Reading an antibody interface on a bacterial dehydrogenase

An aspartate on a strand of the target offers its negative charge to an antibody, beside a largely polar patch of helices and loops. The target is a bacterial UDP-glucose/GDP-mannose dehydrogenase N-terminal domain-containing protein, and the binder is an antibody Fv. All structures and outcomes here are computed from models of the interface, not measured.

Target sequence: MSITVAGTGYVGLVTGVCLAELGHQVTCIDIQEEKIETLQAGHSPIYEPGLEPLLQNNLSSGRLDFTTDSQSAHK

Starting design: VH: QVHLQQSGAELLRPGTSVKMSCKASGYTFTSNRIGWTKQRPGHGLEWIGDINPYSGNTNYNEKFKGKATLTADKSSSTAYMQFSSLTSEDSAIYYCARLGYDGKVFNLMDYWGQGTSVTVSS VL: DIILTQDELSNPVTSGESVSISCRSSKSLEIPEDLYLLNWFLQRPGQSPQLLIYLVSNRASGVSDRFSGSGSGTDFTLEISRVKAEDVGVYYCQQNRRRPFTFGGGTKLEIK

Predicted starting complex, target first:
């Protein structure tokens, strides 16, 4: 199931990663380019124990994406 | 063995379009993005964009937005790049590459196709 | 966009010698934990690029230990010891810190 999460603040990022861990296809959108760039490189801009390994696992499976492009995410 | 097999050379007229392919084997196609790079003498290597074959999500270099369209077909493990409105500036060798993961960082162009030569003649 | 600048080698290299190739970045390539997203590729004549070094200093699978990388911040170096005929080609540095990913202009290695 494809899910779009708006915003990559603490709530959005944790929600997106958790939904991807449950097996959903997740695209997280944010307008903040630098934050998205760091996430796309596999690193969290926020500190939360256990978050970064889950982020990396779900990026490597293809289930999780980060973008500034809202049109790509509506798919 | 990871392998990326690209489609053959193209000779095209200005104003037409071309769609080239990159067939992947030796790994789970949907686990890695496929990136595309343009190489022209005197211009080095330019990253065009990449696609997540699992989701279909794309990233484009702004320079190539509107020019390049990236798609992927999960059932054939094949990524595609289409160029529209061809000009002589589009004459180049185009490579696909897998964006790999080393356990710490993503987006490593670790395996490359052999390249597709595109020539646009007037 | 992040600009990578590579210097040219002034002369062909004698087989068996060591050579250094530099790359400078217009912006820091740092990610958290003191890592830098700078990679090196070799393109031999008539071939596609081949990943040599990633994360500044890690050799890709199957790459000779004659290749080593170093650097931090914005300044990076590729060292090639005991240069062989098979090392002839163009060496590119590349950053994958932020999109658009970019390459240096390349440094051609020739053997006399």

Numbering is sequential along each chain. Binder residues are marked VH or VL, and unmarked residues belong to the target. Each round makes replacements in the parent sequence, the best design so far, and is compared with it.

Round 1. VH Ser55 and VH Asn57 hydrogen-bond to Asp65 and also contact Gln25 and Thr27, respectively, while VL Arg99 bonds to Gln40. What do VH S55R, VH N57S and VL R99Y do together?

Result: The variant underperforms in silico. Its placement is uncertain, but disturbing short polar side chains around Asp65 is one plausible cost.

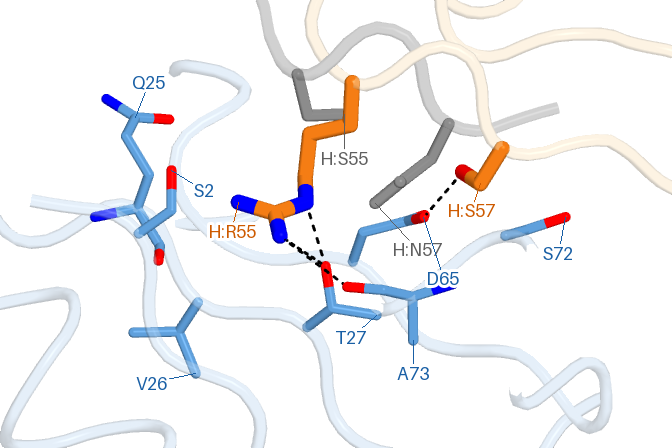
VH S55R and VH N57S near Gln25, Thr27 and Asp65, with old side chains gray, new ones orange and target residues blue. Here and below, any dashes link polar atoms that lie close in one sampled model; the text follows the consensus of the predictions, so the two can differ.

Round 2. VH Arg33 forms a salt bridge with Asp65. How does VH R33L fare?

Result: It is predicted to destabilize the complex. No reliable arrangement emerges, though leucine's inability to pair with a carboxylate is a likely reason.

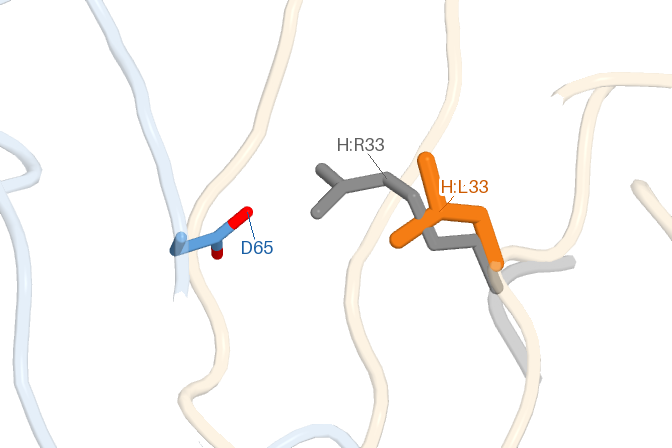
VH R33L beside Asp65.

Round 3. VH Ser55 meets Gln25 and Asp65, VL Ile31 rests on His43, and VL Arg97 hydrogen-bonds to Thr38. What follows from VH S55R, VL I31L and VL R97F?

Result: This design is far inferior by the score, and its contacts cannot be trusted. Arginine may crowd the serine's space, and phenylalanine cannot make the side-chain bond to Thr38, but neither effect is isolated.

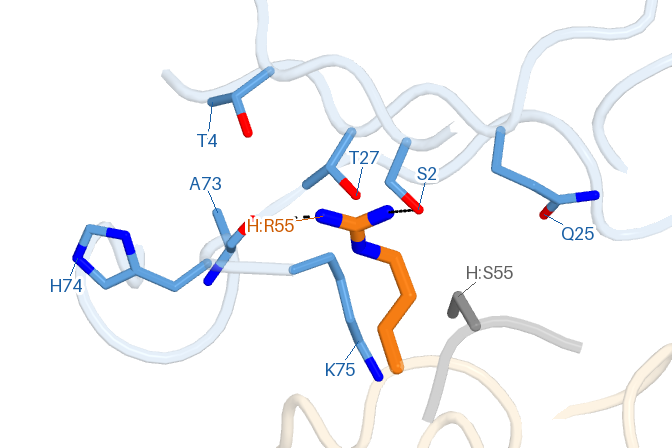
VH S55R near Gln25, Thr27 and Ala73.

Round 4. VH Tyr101 lies against Ser60. What happens when VH Y101K trades its ring for a flexible, charged chain?

Result: Lysine underperforms in silico. The binding geometry is unresolved, so lost ring packing is only a possible explanation.

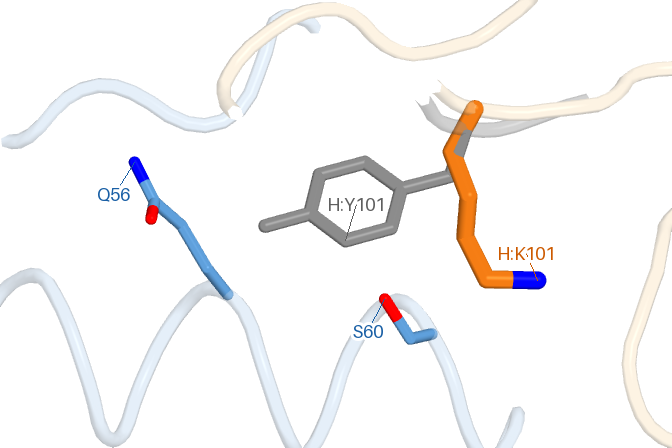
VH Y101K near Gln56 and Ser60.

Round 5. VH Tyr54 covers Gln25, Gly62 and Arg63, while VH Phe106 sits among Ala41, Gly42, Gln56, Leu59 and Ser60. How do VH Y54S and VH F106M compare?

Result: The pair is predicted to destabilize the complex. Removing both rings may cost buried surface, although the model gives no dependable structure to check.

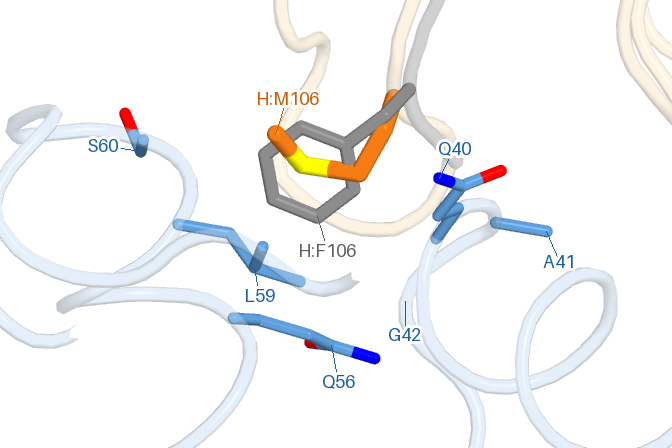
VH F106M among Ala41, Gly42, Gln56, Leu59 and Ser60.

Round 6. What if those same rings change through VH Y54N and VH F106M, along with VH T58G at a position without steady target contact?

Result: The combination is inferior by the score. VH Asn54 bonds to the Ser61 backbone in place of the tyrosine's packing, and VH Met106 keeps the phenylalanine's partners except Ser60. VH Gly58 stays off the target, and VH Asn57 stops packing against Asp65. These losses seem to outweigh new packing elsewhere on His43, Gln56 and Gly62.

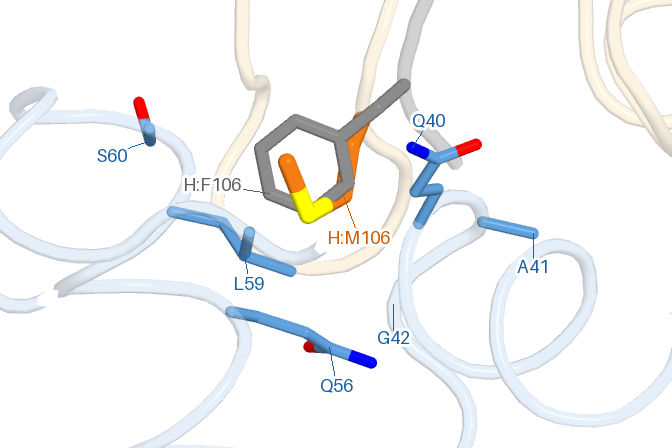
VH F106M near Ala41, Gln56 and Leu59.

Round 7. VH Tyr101 touches Ser60, at the edge of the patch that VH Phe106 occupies. What is the effect of VH Y101V with VH F106Y?

Result: The design underperforms by a wide margin in silico and cannot be placed with confidence. Valine may be too short to reach the helix, and the added hydroxyl may fit poorly near Ala41 and Leu59.

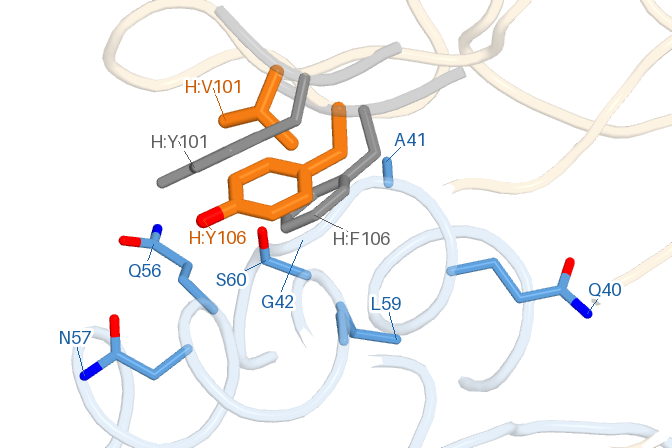
VH Y101V and VH F106Y near Ala41, Gln56, Leu59 and Ser60.

Round 8. VH Ser55 touches Gln25 and hydrogen-bonds to Asp65. What does VH S55A, which removes only the hydroxyl, do?

Result: Alanine is predicted to destabilize the complex. The structure is uncertain, but this single replacement suggests that the bond to Asp65 matters.

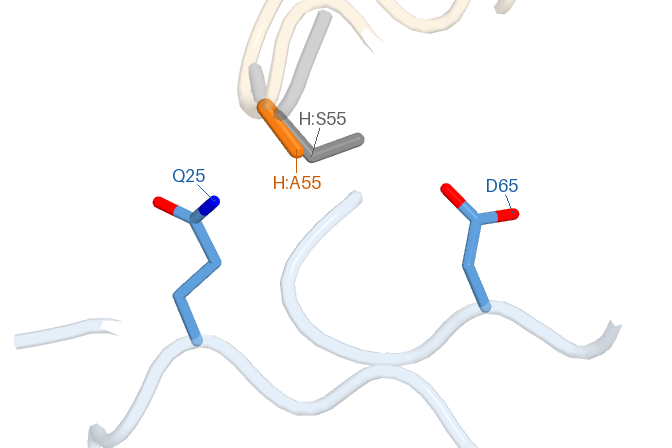
VH S55A beside Gln25 and Asp65.

Round 9. VL Arg98 lies against Glu37 and forms a salt bridge with it. How does VL R98H fare?

Result: Histidine outperforms arginine in silico and enters the parent sequence. It gives up the bridge and rests on Glu34, which now pairs with VL Lys27. VH Phe106 gains a backbone hydrogen bond with Ala41, and VH Tyr101 shifts from Ser60 to Gln56. An exposed salt bridge can be worth little, and the shorter residue may let the whole interface settle.

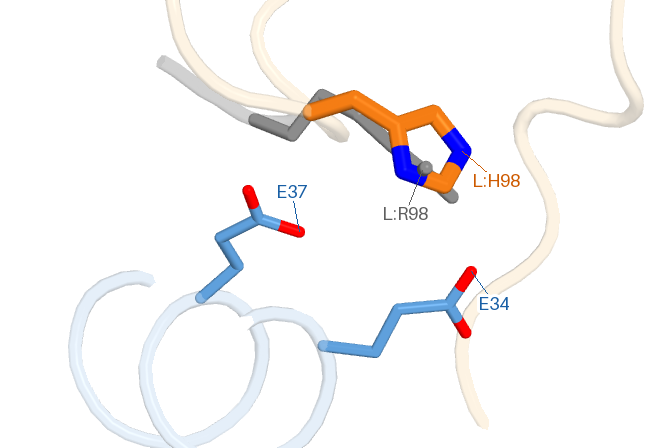
VL R98H near Glu34 and Glu37.

Round 10. VH Ser31 grazes the stretch from Leu59 to Gly62, and VH Tyr101 now both touches and hydrogen-bonds to Gln56. What do VH S31D and VH Y101F bring?

Result: The pair is superior by the score, and both replacements are kept. VH Phe101 retains the packing without the bond, VH Asp31 remains marginal, and VL Ile31 reaches Thr38. The hydroxyl appears dispensable, but the contacts do not clearly explain the gain.

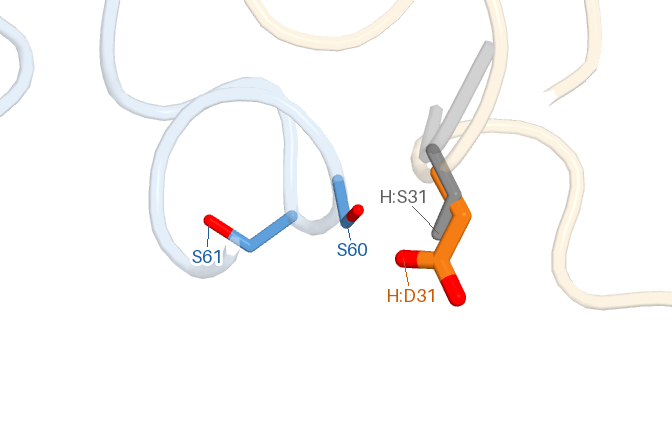
VH S31D near Ser60 and Ser61.

Round 11. VH Tyr54 still spans Gln25, Gly62 and Arg63. What happens with VH Y54E alone?

Result: It is predicted to destabilize the complex. Glutamate keeps only the Gly62 contact and forms no salt bridge with Arg63, so the lost packing apparently goes unrepaid in this parent sequence.

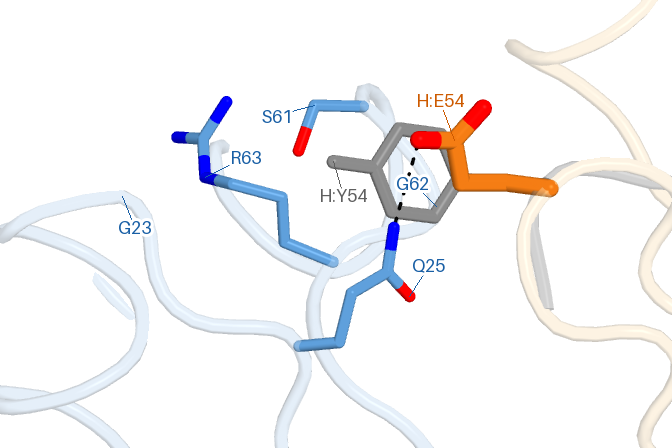
VH Y54E near Gln25, Gly62 and Arg63.

Round 12. VH Ser55 engages Gln25 and Asp65, whereas VH Gly103 only brushes Gln56. How do VH S55G and VH G103P perform?

Result: Together they underperform in silico. VH Pro103 gains a backbone bond to Gln56, but VH Gly55 loses the bond to Asp65, and VH Phe106 loses its backbone bond with Ala41. As in round 8, the missing serine hydroxyl is a likely contributor.

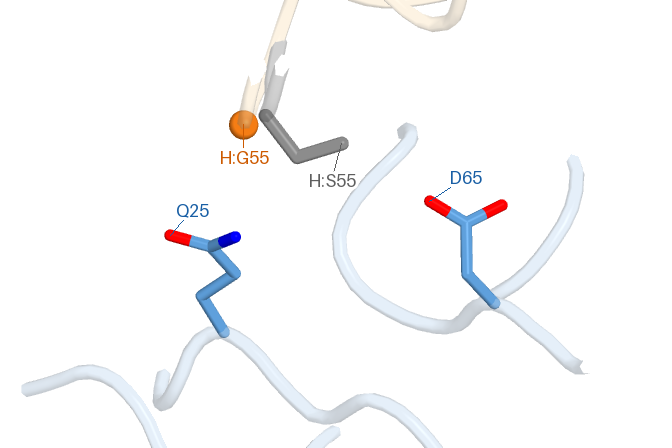
VH S55G beside Gln25 and Asp65.

Round 13. VL Ile31 rests on Thr38 and His43, while VL Leu35 and VL Leu37 skim His43 and Ala41, respectively. What comes of VL I31P, VL L35K and VL L37F?

Result: The set is predicted to destabilize the complex greatly. VL Phe37 meets Ala41, but VL Pro31 and VL Lys35 make no lasting contact. Backbone bonds from VH Lys104 to His43 and VH Phe106 to Ala41 vanish, suggesting that a reshaped VL loop also disturbs its VH neighbor.

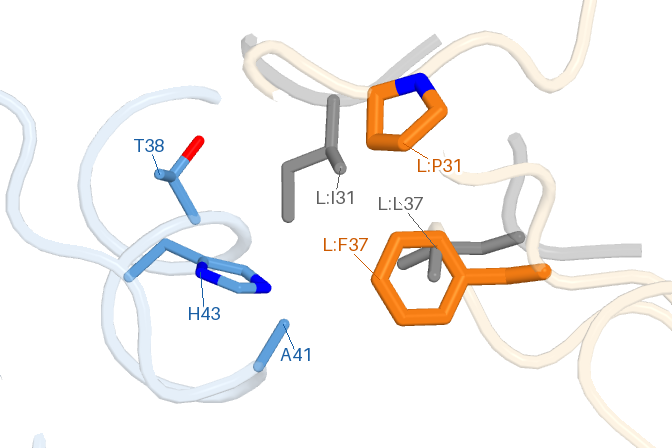
VL I31P and VL L37F near Thr38, Ala41 and His43.

Round 14. VH Gly103 lies just within reach of Gln56. What does adding a side chain through VH G103K do?

Result: The variant is inferior by the score. Lysine finds no steady partner, and VL Ile31 loses Thr38. The loop may prefer glycine's flexibility, which would also fit round 12.

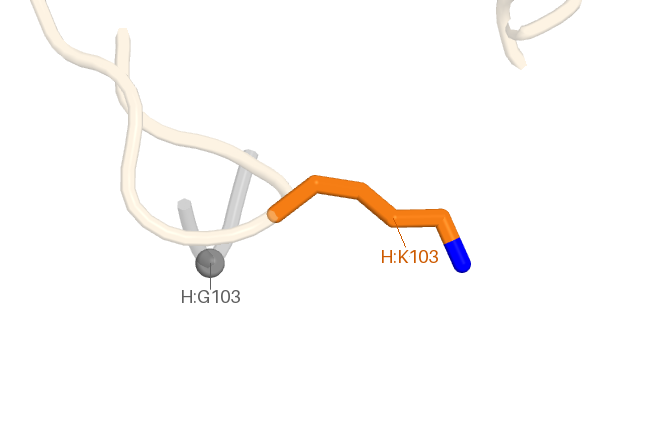
VH G103K, with no target residue close enough to draw.

Round 15. VH Asn32 has no steady contact, and VH Tyr54 covers Gln25, Gly62 and Arg63. VH Phe106 fills the patch around Leu59 and bonds to the Ala41 backbone. How do VH N32G, VH Y54E and VH F106L fare?

Result: They are predicted to stabilize the complex, and all are carried forward. VH Gly32 makes a backbone-to-backbone bond with Ser60, VH Glu54 touches Gly62, and VH Leu106 holds Ala41, Gln56, Leu59 and Ser60, though without the backbone bond. VH Phe101 also reaches Ser60. Since VH Y54E underperforms alone, the gain probably comes from the other replacements or from the combination.

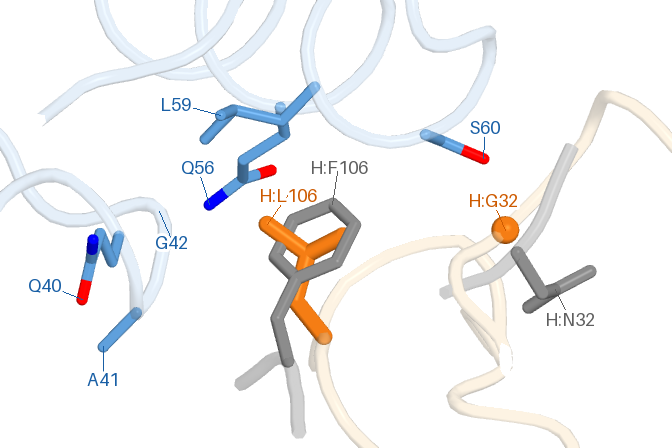
VH F106L and VH N32G near Ala41, Gln56, Leu59 and Ser60.

Round 16. VL Ile31 now touches only His43, and neither VH Leu108 nor VL Glu30 steadily meets the target. What do VH L108I, VL E30L and VL I31L change?

Result: The design is about level by the score, so the parent sequence stays. VL Leu31 adds Thr38 and Ala41, while the other new residues remain off the target. Losses, including the packing of VH Leu106 against Gln56 and VL Arg99 against Glu37, may cancel the gains.

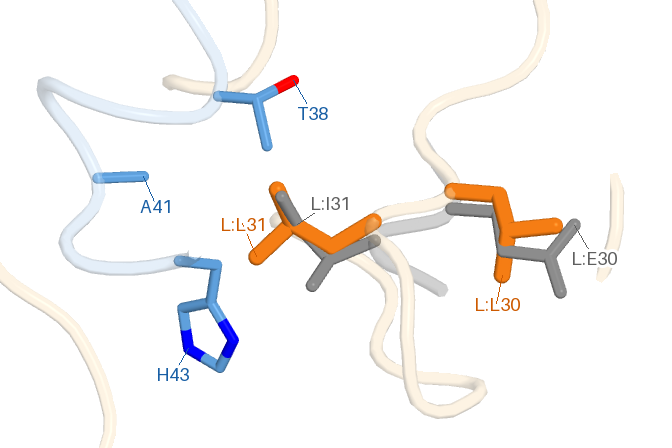
VL I31L and VL E30L near Thr38, Ala41 and His43.

The best design comes from round 15 and far outperforms the start in silico, with a confidently predicted interface. It carries VH S31D, N32G, Y54E, Y101F and F106L, plus VL R98H.

Final design: VH: QVHLQQSGAELLRPGTSVKMSCKASGYTFTDGRIGWTKQRPGHGLEWIGDINPESGNTNYNEKFKGKATLTADKSSSTAYMQFSSLTSEDSAIYYCARLGFDGKVLNLMDYWGQGTSVTVSS VL: DIILTQDELSNPVTSGESVSISCRSSKSLEIPEDLYLLNWFLQRPGQSPQLLIYLVSNRASGVSDRFSGSGSGTDFTLEISRVKAEDVGVYYCQQNRHRPFTFGGGTKLEIK

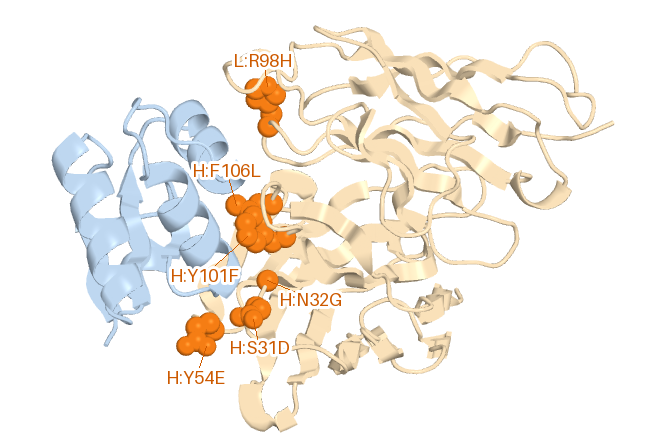
The final complex, with the target pale blue, the binder pale orange and side chains that differ from the start as orange spheres.

The predictions favor a polar network around Asp65, with a positive charge at VH Arg33 and short hydrogen-bonding side chains at VH Asn52, VH Ser55 and VH Asn57. On the patch formed by Ala41, Gln56, Leu59 and Ser60, they favor hydrophobic packing from VH Phe101 and VH Leu106, accompanied by a backbone bond from VH Gly32. VL contributes a branched aliphatic residue at position 31 against His43, and a histidine at 98 between arginines that reach Glu34, Glu37, Thr38 and Gln40.

The predictions argue against removing the charge at VH 33 or the hydroxyl at VH 55, and against lysine at VH 101 or VH 103. Valine at VH 101, methionine or tyrosine at VH 106 and proline at VL 31 also call for caution, although each appears only alongside other replacements.